User: The target is the Holliday junction resolvase RecU from Bacillota: MRSKVIGDLFEDMISGACDYYYEKNLAHIEKTPEPMKVLKSIPRQPGKFIAHFEKAAQPDYKGTLKGGRAIVFEAKHTDHDQIERSRLTQKQLDGLEKHHKLGAMAFVVVSFGFQRFYRIPWTAWRDMKDLYGRRYLKLDELDSYRVPAHGSVIKLLSGIV

The starting design is an 83-residue minibinder: MSEKEKIKKELIERIEKLLEKKGVSKKEIKRILQKLIKIFDKFGSEDFDLAKSLMQFVILLLESNDGNFLYKLKKFEKKLEKI

The two are predicted to dock like this:
């Protein structure tokens, strides 16, 4: 409930960033729809179903940069000064790795308390144990990945486009 | 006062100053601050870091050059009052 409110606010910020880049013709990024489980068809109404959303999954963002390169990322918020690798599910980890191996630009966007924002390369997230000795990232270790925010618009592609 | 109450006061005062710099009327500032204090107290009673993050979101919104900041702030207020 309350962590859902924070997540919704962060998703709104990410959506605003996606709109910003779309309007400037710099990237087209879309949020992957949440999976739905179809429970049954509605009798005598073809194409209509009773469904519910499966357990809330973290949103996947996918798109194309100007020039044609694929982009994929996850977005996470924490109220604290560190973020655990386990904040991505195994399904999310596998998805980022698969796109990365095909040449996509893959990363994790993190908000620390809506105060600081970071675009963490997938390889830094994936290999954090080897790089930092832990299965979590500390705010003070991420300075080179910092991206600015202008109001509710996170410049998550700063330095790329 | 406690460290938590000091932080709350500092965040609310920073928001007040940002609203003043944006040219928001004194009447509207009072309304906004009263609602933000209620939001802070509602969420902060169980999770102080959550309440802090919500105020930081407001600060971030007010530090922008977005001419729609008051509209967006009103939407934020209404969304959090429903919960």

How does it sit on the target?

Reply: Binder helix 3 runs through the middle of the interface. Its L50, L54, F57 and L60 cover a hydrophobic patch formed by target I6, L9, M13, F114 and F117, while its D49 and S53 hydrogen-bond to target H80 and D79, respectively. Binder helix 2 meets target R2, and helix 4 rests against target V5 and L9. All structures and effects on binding here are computed predictions, not measurements.

User: With that as the baseline, what does S53G in helix 3 do?

Reply: It is predicted to weaken binding, so the baseline stays. Serine hydrogen-bonds to target D79 and sits against G113, whereas glycine only grazes target G113 and F114. Binder D49 also loses its hold on target H80. The hydroxyl may anchor this polar region, and glycine may loosen the helix too.

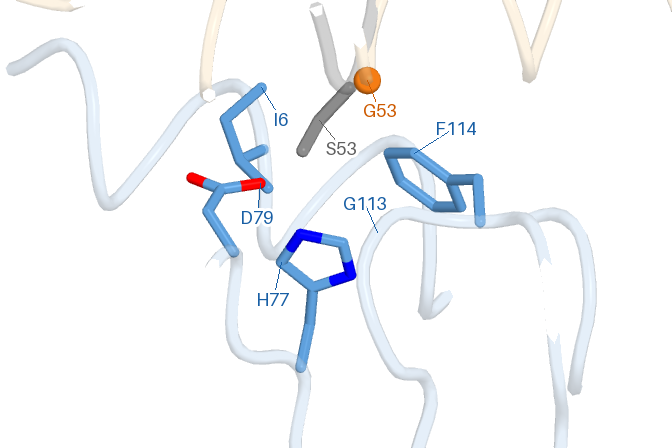
S53G with target I6, H77, D79, G113 and F114; the old side chain is gray, the new one orange and the target's residues blue. In every panel, a dashed line is a polar contact in that particular model; the description keeps to bonds found in a majority of the models.

User: What about L80N in helix 4?

Reply: This swap is computed to be unfavorable and is dropped. Leucine nestles against target V5, which asparagine hardly reaches. A polar amide is probably a poor partner for valine's hydrocarbon side chain.

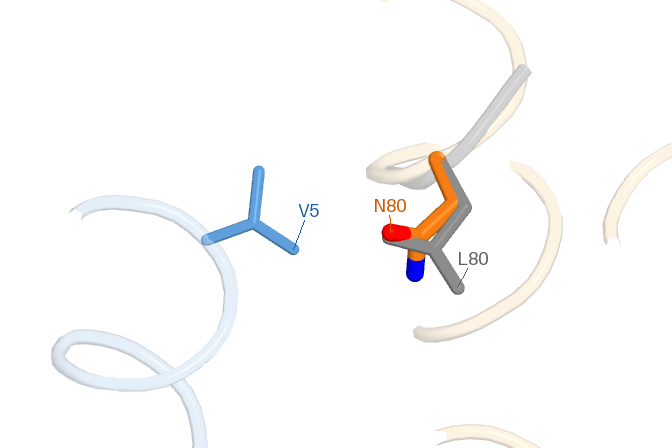
L80N beside target V5.

User: And L60N in helix 3?

Reply: The modelled interaction gets much stronger, and this mutant becomes the baseline. Leucine lies against target M13 and F117. Asparagine instead hydrogen-bonds to the backbone of target F114 and settles against target S152, with a hydrogen bond between their backbones. Binder S64 also gains hydrogen bonds to that serine. The edge of the hydrophobic patch apparently offers polar partners that leucine's side chain cannot use.

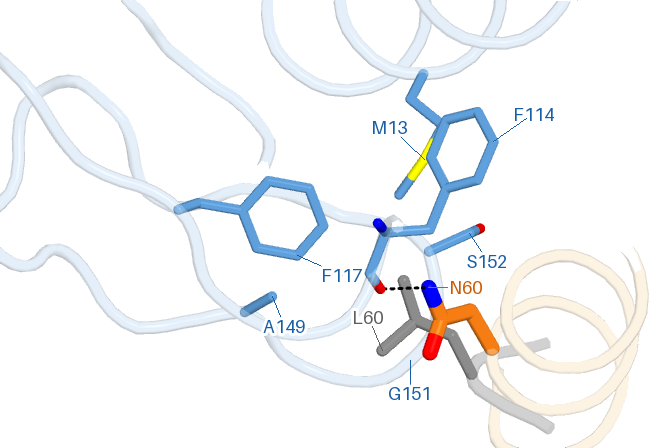
L60N with target M13, F114, F117, A149, G151 and S152.

User: How does K79L in helix 4 fare?

Reply: It is predicted to diminish binding, so K79 stays. In this baseline, lysine leans on target V5 and forms a salt bridge with target D12. Leucine keeps the valine contact but has no charge to offer the aspartate, which likely explains the loss.

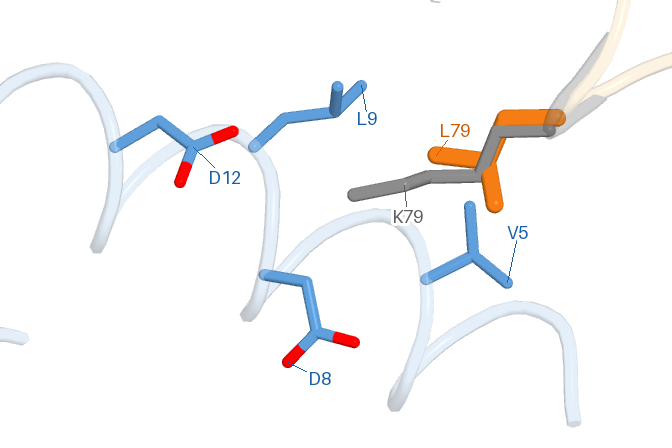
K79L with target V5, D8, L9 and D12.

User: What about K79W at the same position?

Reply: That mutant is computed to be strongly unfavorable and is discarded. Tryptophan lies against target D8 and L9, giving up lysine's contacts with V5 and D12. Binder S64 also loses its hydrogen bonds to target S152, suggesting that the bulky ring disturbs the fit beyond its own neighborhood.

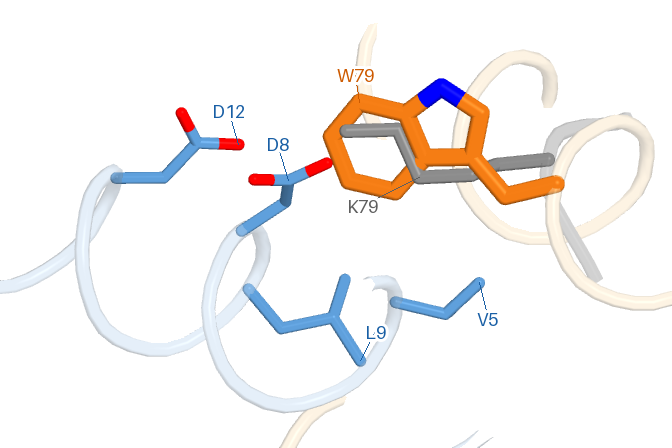
K79W with target V5, D8, L9 and D12.

User: What happens with F43Y in helix 2?

Reply: Predicted binding is about the same, and F43 is retained. Either aromatic ring rests against target R2, and tyrosine's added hydroxyl finds no new partner on the target.

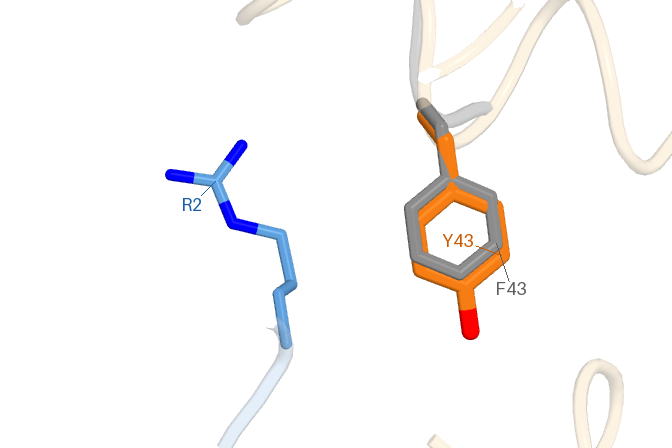
F43Y beside target R2.

User: And E46D, also in helix 2?

Reply: The swap is computed to be roughly neutral, so the baseline keeps E46. Aspartate is shorter than glutamate but has the same charge, and it preserves the salt bridge with target R2.

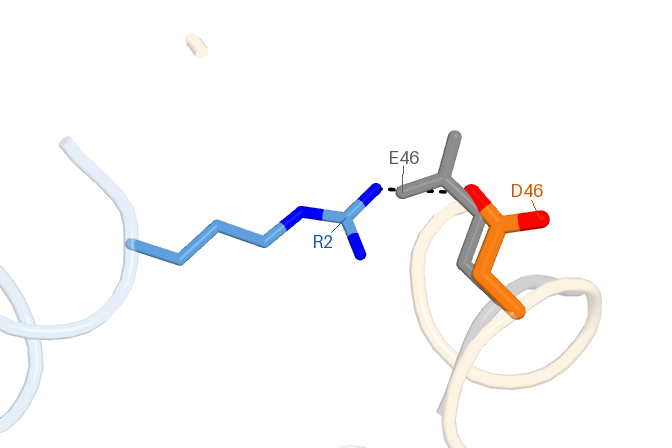
E46D beside target R2.

User: What does L50R in helix 3 do?

Reply: It is predicted to boost binding, and it joins L60N in the baseline. Leucine touches target R2, I6 and D79. Arginine leaves R2 but stays against I6 and D79, adding a salt bridge to the aspartate. Its long hydrocarbon stem and positive tip plausibly suit a spot where hydrophobic and acidic residues meet. Elsewhere, binder S53 gains contact with target F114, while binder K42 comes near the similarly charged target R2.

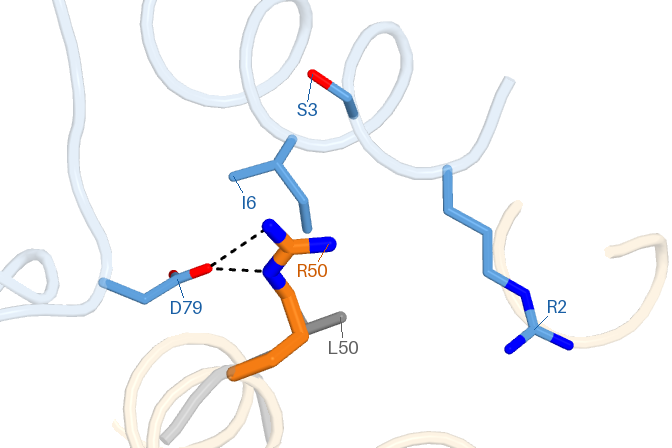
L50R with target R2, S3, I6 and D79.

User: How about Q56N in the same helix?

Reply: The modelled interaction gets weaker, so Q56 remains. Glutamine lies along target F114 and Q115. The shorter asparagine keeps F114 and hydrogen-bonds to the backbone of target G113, but loses Q115. Binder S64 picks up target G151, yet binder S53 parts from F114 and binder N60 loses its backbone hydrogen bond with target S152. The new contacts seem not to repay those losses.

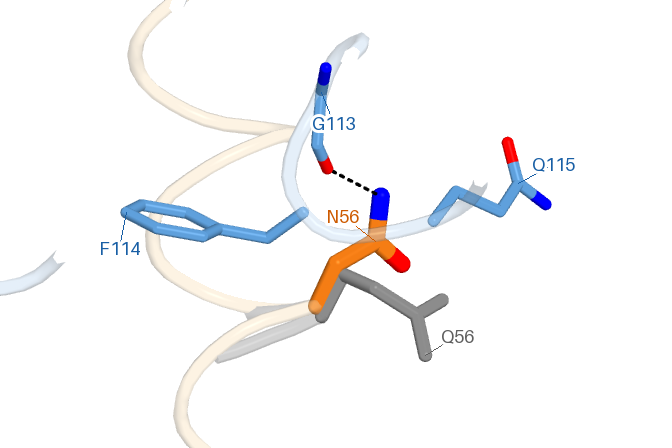
Q56N with target G113, F114 and Q115.

User: What about N65D, in a binder loop?

Reply: Predicted binding is essentially unchanged, and the swap is not carried forward. Neither residue makes a lasting contact with the target, so the added charge presumably has little to act on.

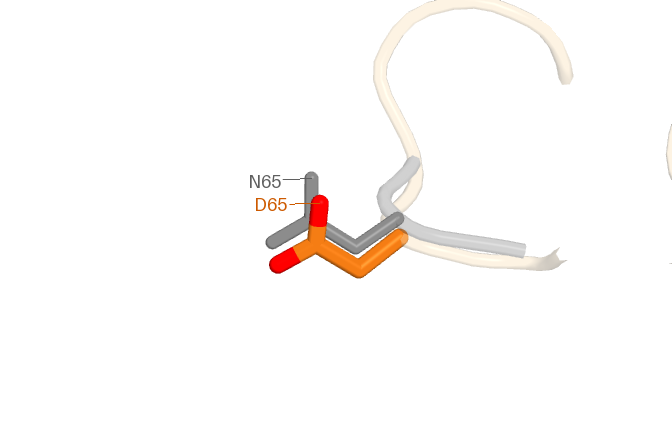
N65D, with no target residue close enough to be drawn.

User: Back at position 50, what does R50Q do?

Reply: It is predicted to weaken binding, and R50 stays. Glutamine still touches target I6 and D79 but cannot form the salt bridge. Target R2 also changes partners, trading binder E46 for a salt bridge with binder D47 and a hydrogen bond to the backbone of binder K42. Some like-charge pairings ease, but apparently not enough to make up for arginine's bridge.

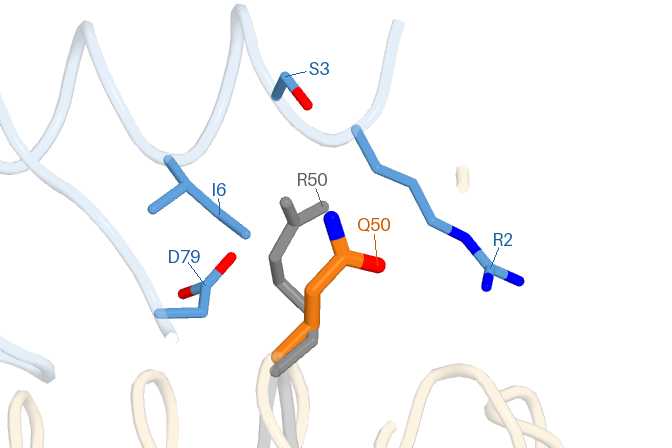
R50Q with target R2, S3, I6 and D79.

User: And E46R in helix 2?

Reply: The modelled interaction holds about steady, and the baseline is kept. Arginine makes no consistent target contact, so the salt bridge with target R2 disappears. Binder L54 loses touch with target I6, and binder K42 is no longer close to R2. That relief of repulsion may offset the losses, or the bridge may simply contribute little.

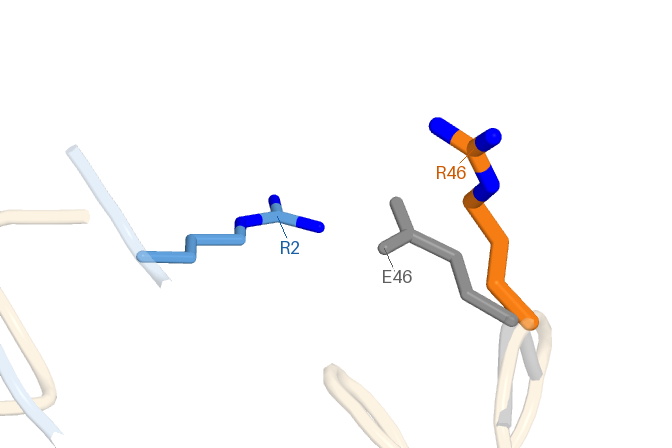
E46R with target R2.

User: How does R50E compare with the baseline?

Reply: It is predicted to diminish binding sharply and is dropped. Glutamate still lies against target I6 and D79, but now puts a negative charge beside that aspartate. Both it and binder D47 form salt bridges with target R2, while binder E46 loses its own. Turning attraction to D79 into repulsion probably outweighs the new pairings.

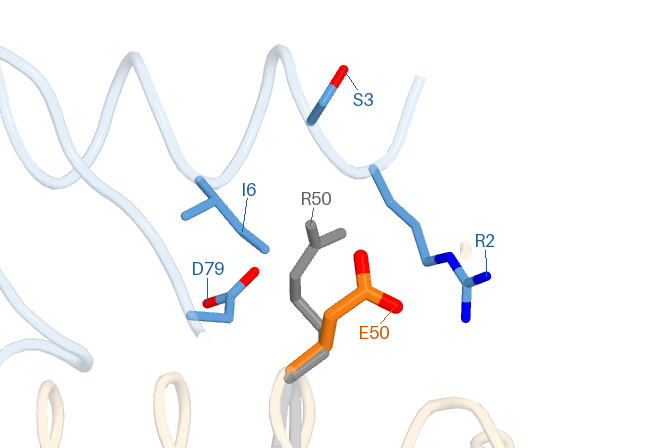
R50E with target R2, S3, I6 and D79.

User: What about R50N?

Reply: This mutant is computed to be unfavorable, so arginine remains. Asparagine hydrogen-bonds to target D79 but gives up the salt bridge and the contact with target I6. Binder I83 also loses contact with target R2. Taken together, the swaps here suggest that both reach and positive charge matter.

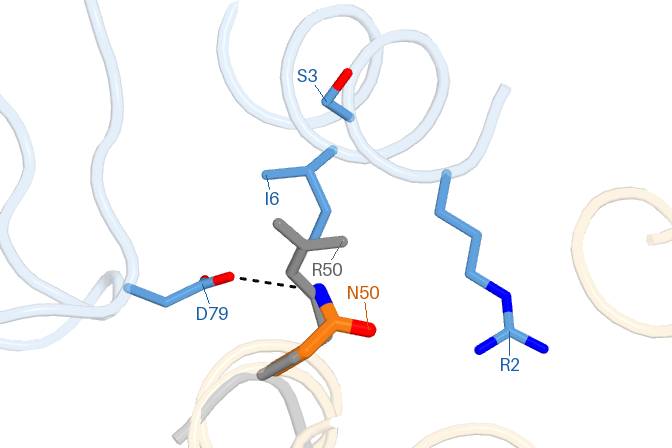
R50N with target R2, S3, I6 and D79.

User: What does E46D do now that the baseline carries R50?

Reply: Again, predicted binding hardly changes, and E46 is kept. This time aspartate has no stable target contact, so the salt bridge with target R2 is lost at no evident cost. As with E46R, the bridge looks dispensable.

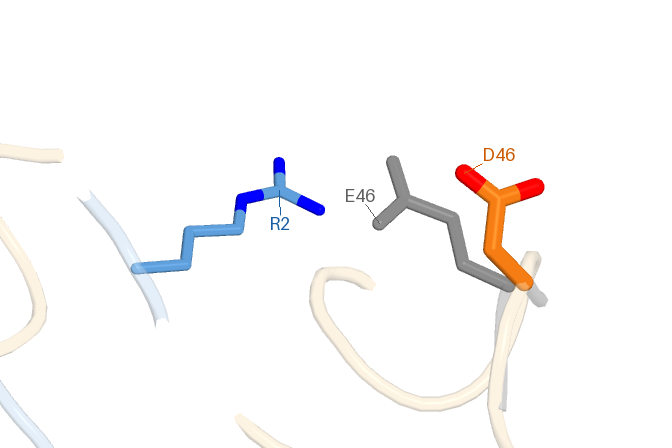
E46D with target R2.

User: And F57L in helix 3?

Reply: The modelled interaction gets weaker, so F57 stays. Both side chains touch target L9, M13 and F114, so their partners alone do not explain the result. The smaller leucine may fill the space less fully. Binder N60 also loses its backbone hydrogen bond with target S152, and binder K42 comes to rest against target R2, hinting at a shifted fit.

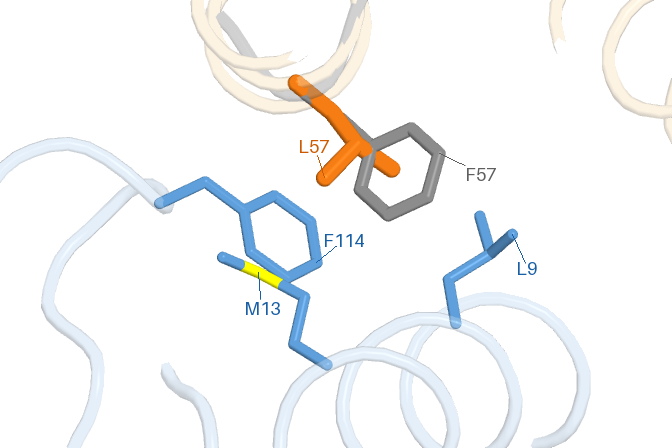
F57L with target L9, M13 and F114.

User: Which design comes out best overall?

Reply: The mutant carrying L60N and L50R is predicted to bind much more strongly than the starting design, and its interface is modelled with confidence. Its sequence is: MSEKEKIKKELIERIEKLLEKKGVSKKEIKRILQKLIKIFDKFGSEDFDRAKSLMQFVINLLESNDGNFLYKLKKFEKKLEKI

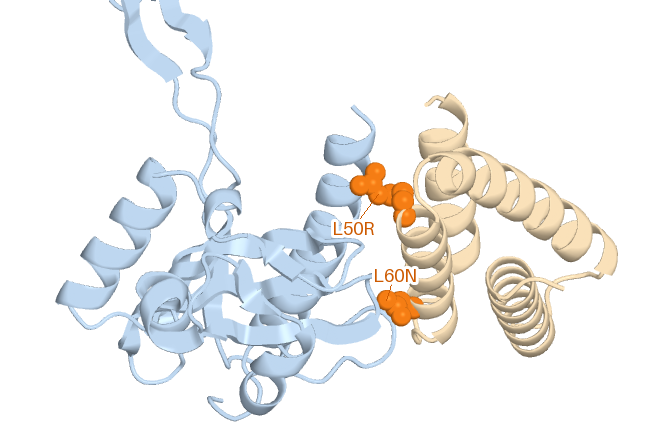
The whole final complex, with the target pale blue, the binder pale orange and the side chains changed by L50R and L60N as orange spheres.

User: What does this target want from a binder?

Reply: The predictions favor a hydrophobic center bordered by well-placed polar groups, mostly on binder helix 3. In the center, they favor aromatic F57 against target L9, M13 and F114, with helix 4 supplying nonpolar L80 against target V5. At one edge, binder position 60 does best with asparagine, which engages the target's F114 backbone and S152. Near target D79, they favor a long, positive arginine at binder position 50 and a hydrogen-bonding serine at 53. Binder Q56 has the length to reach target Q115. Lysine at binder position 79 is preferred to leucine or tryptophan, although its salt bridge with target D12 is absent from the final model.

The predictions argue against glycine at binder position 53, a shorter amide at 56, leucine at 57, and neutral amides at 50 or asparagine at 80. The largest computed penalties come from an acid at 50 and a bulky tryptophan at 79. Binder positions 43, 46 and 65 tolerate the swaps tried, even when a salt bridge is lost, so a contact seen in a model need not be one that predicted binding depends on.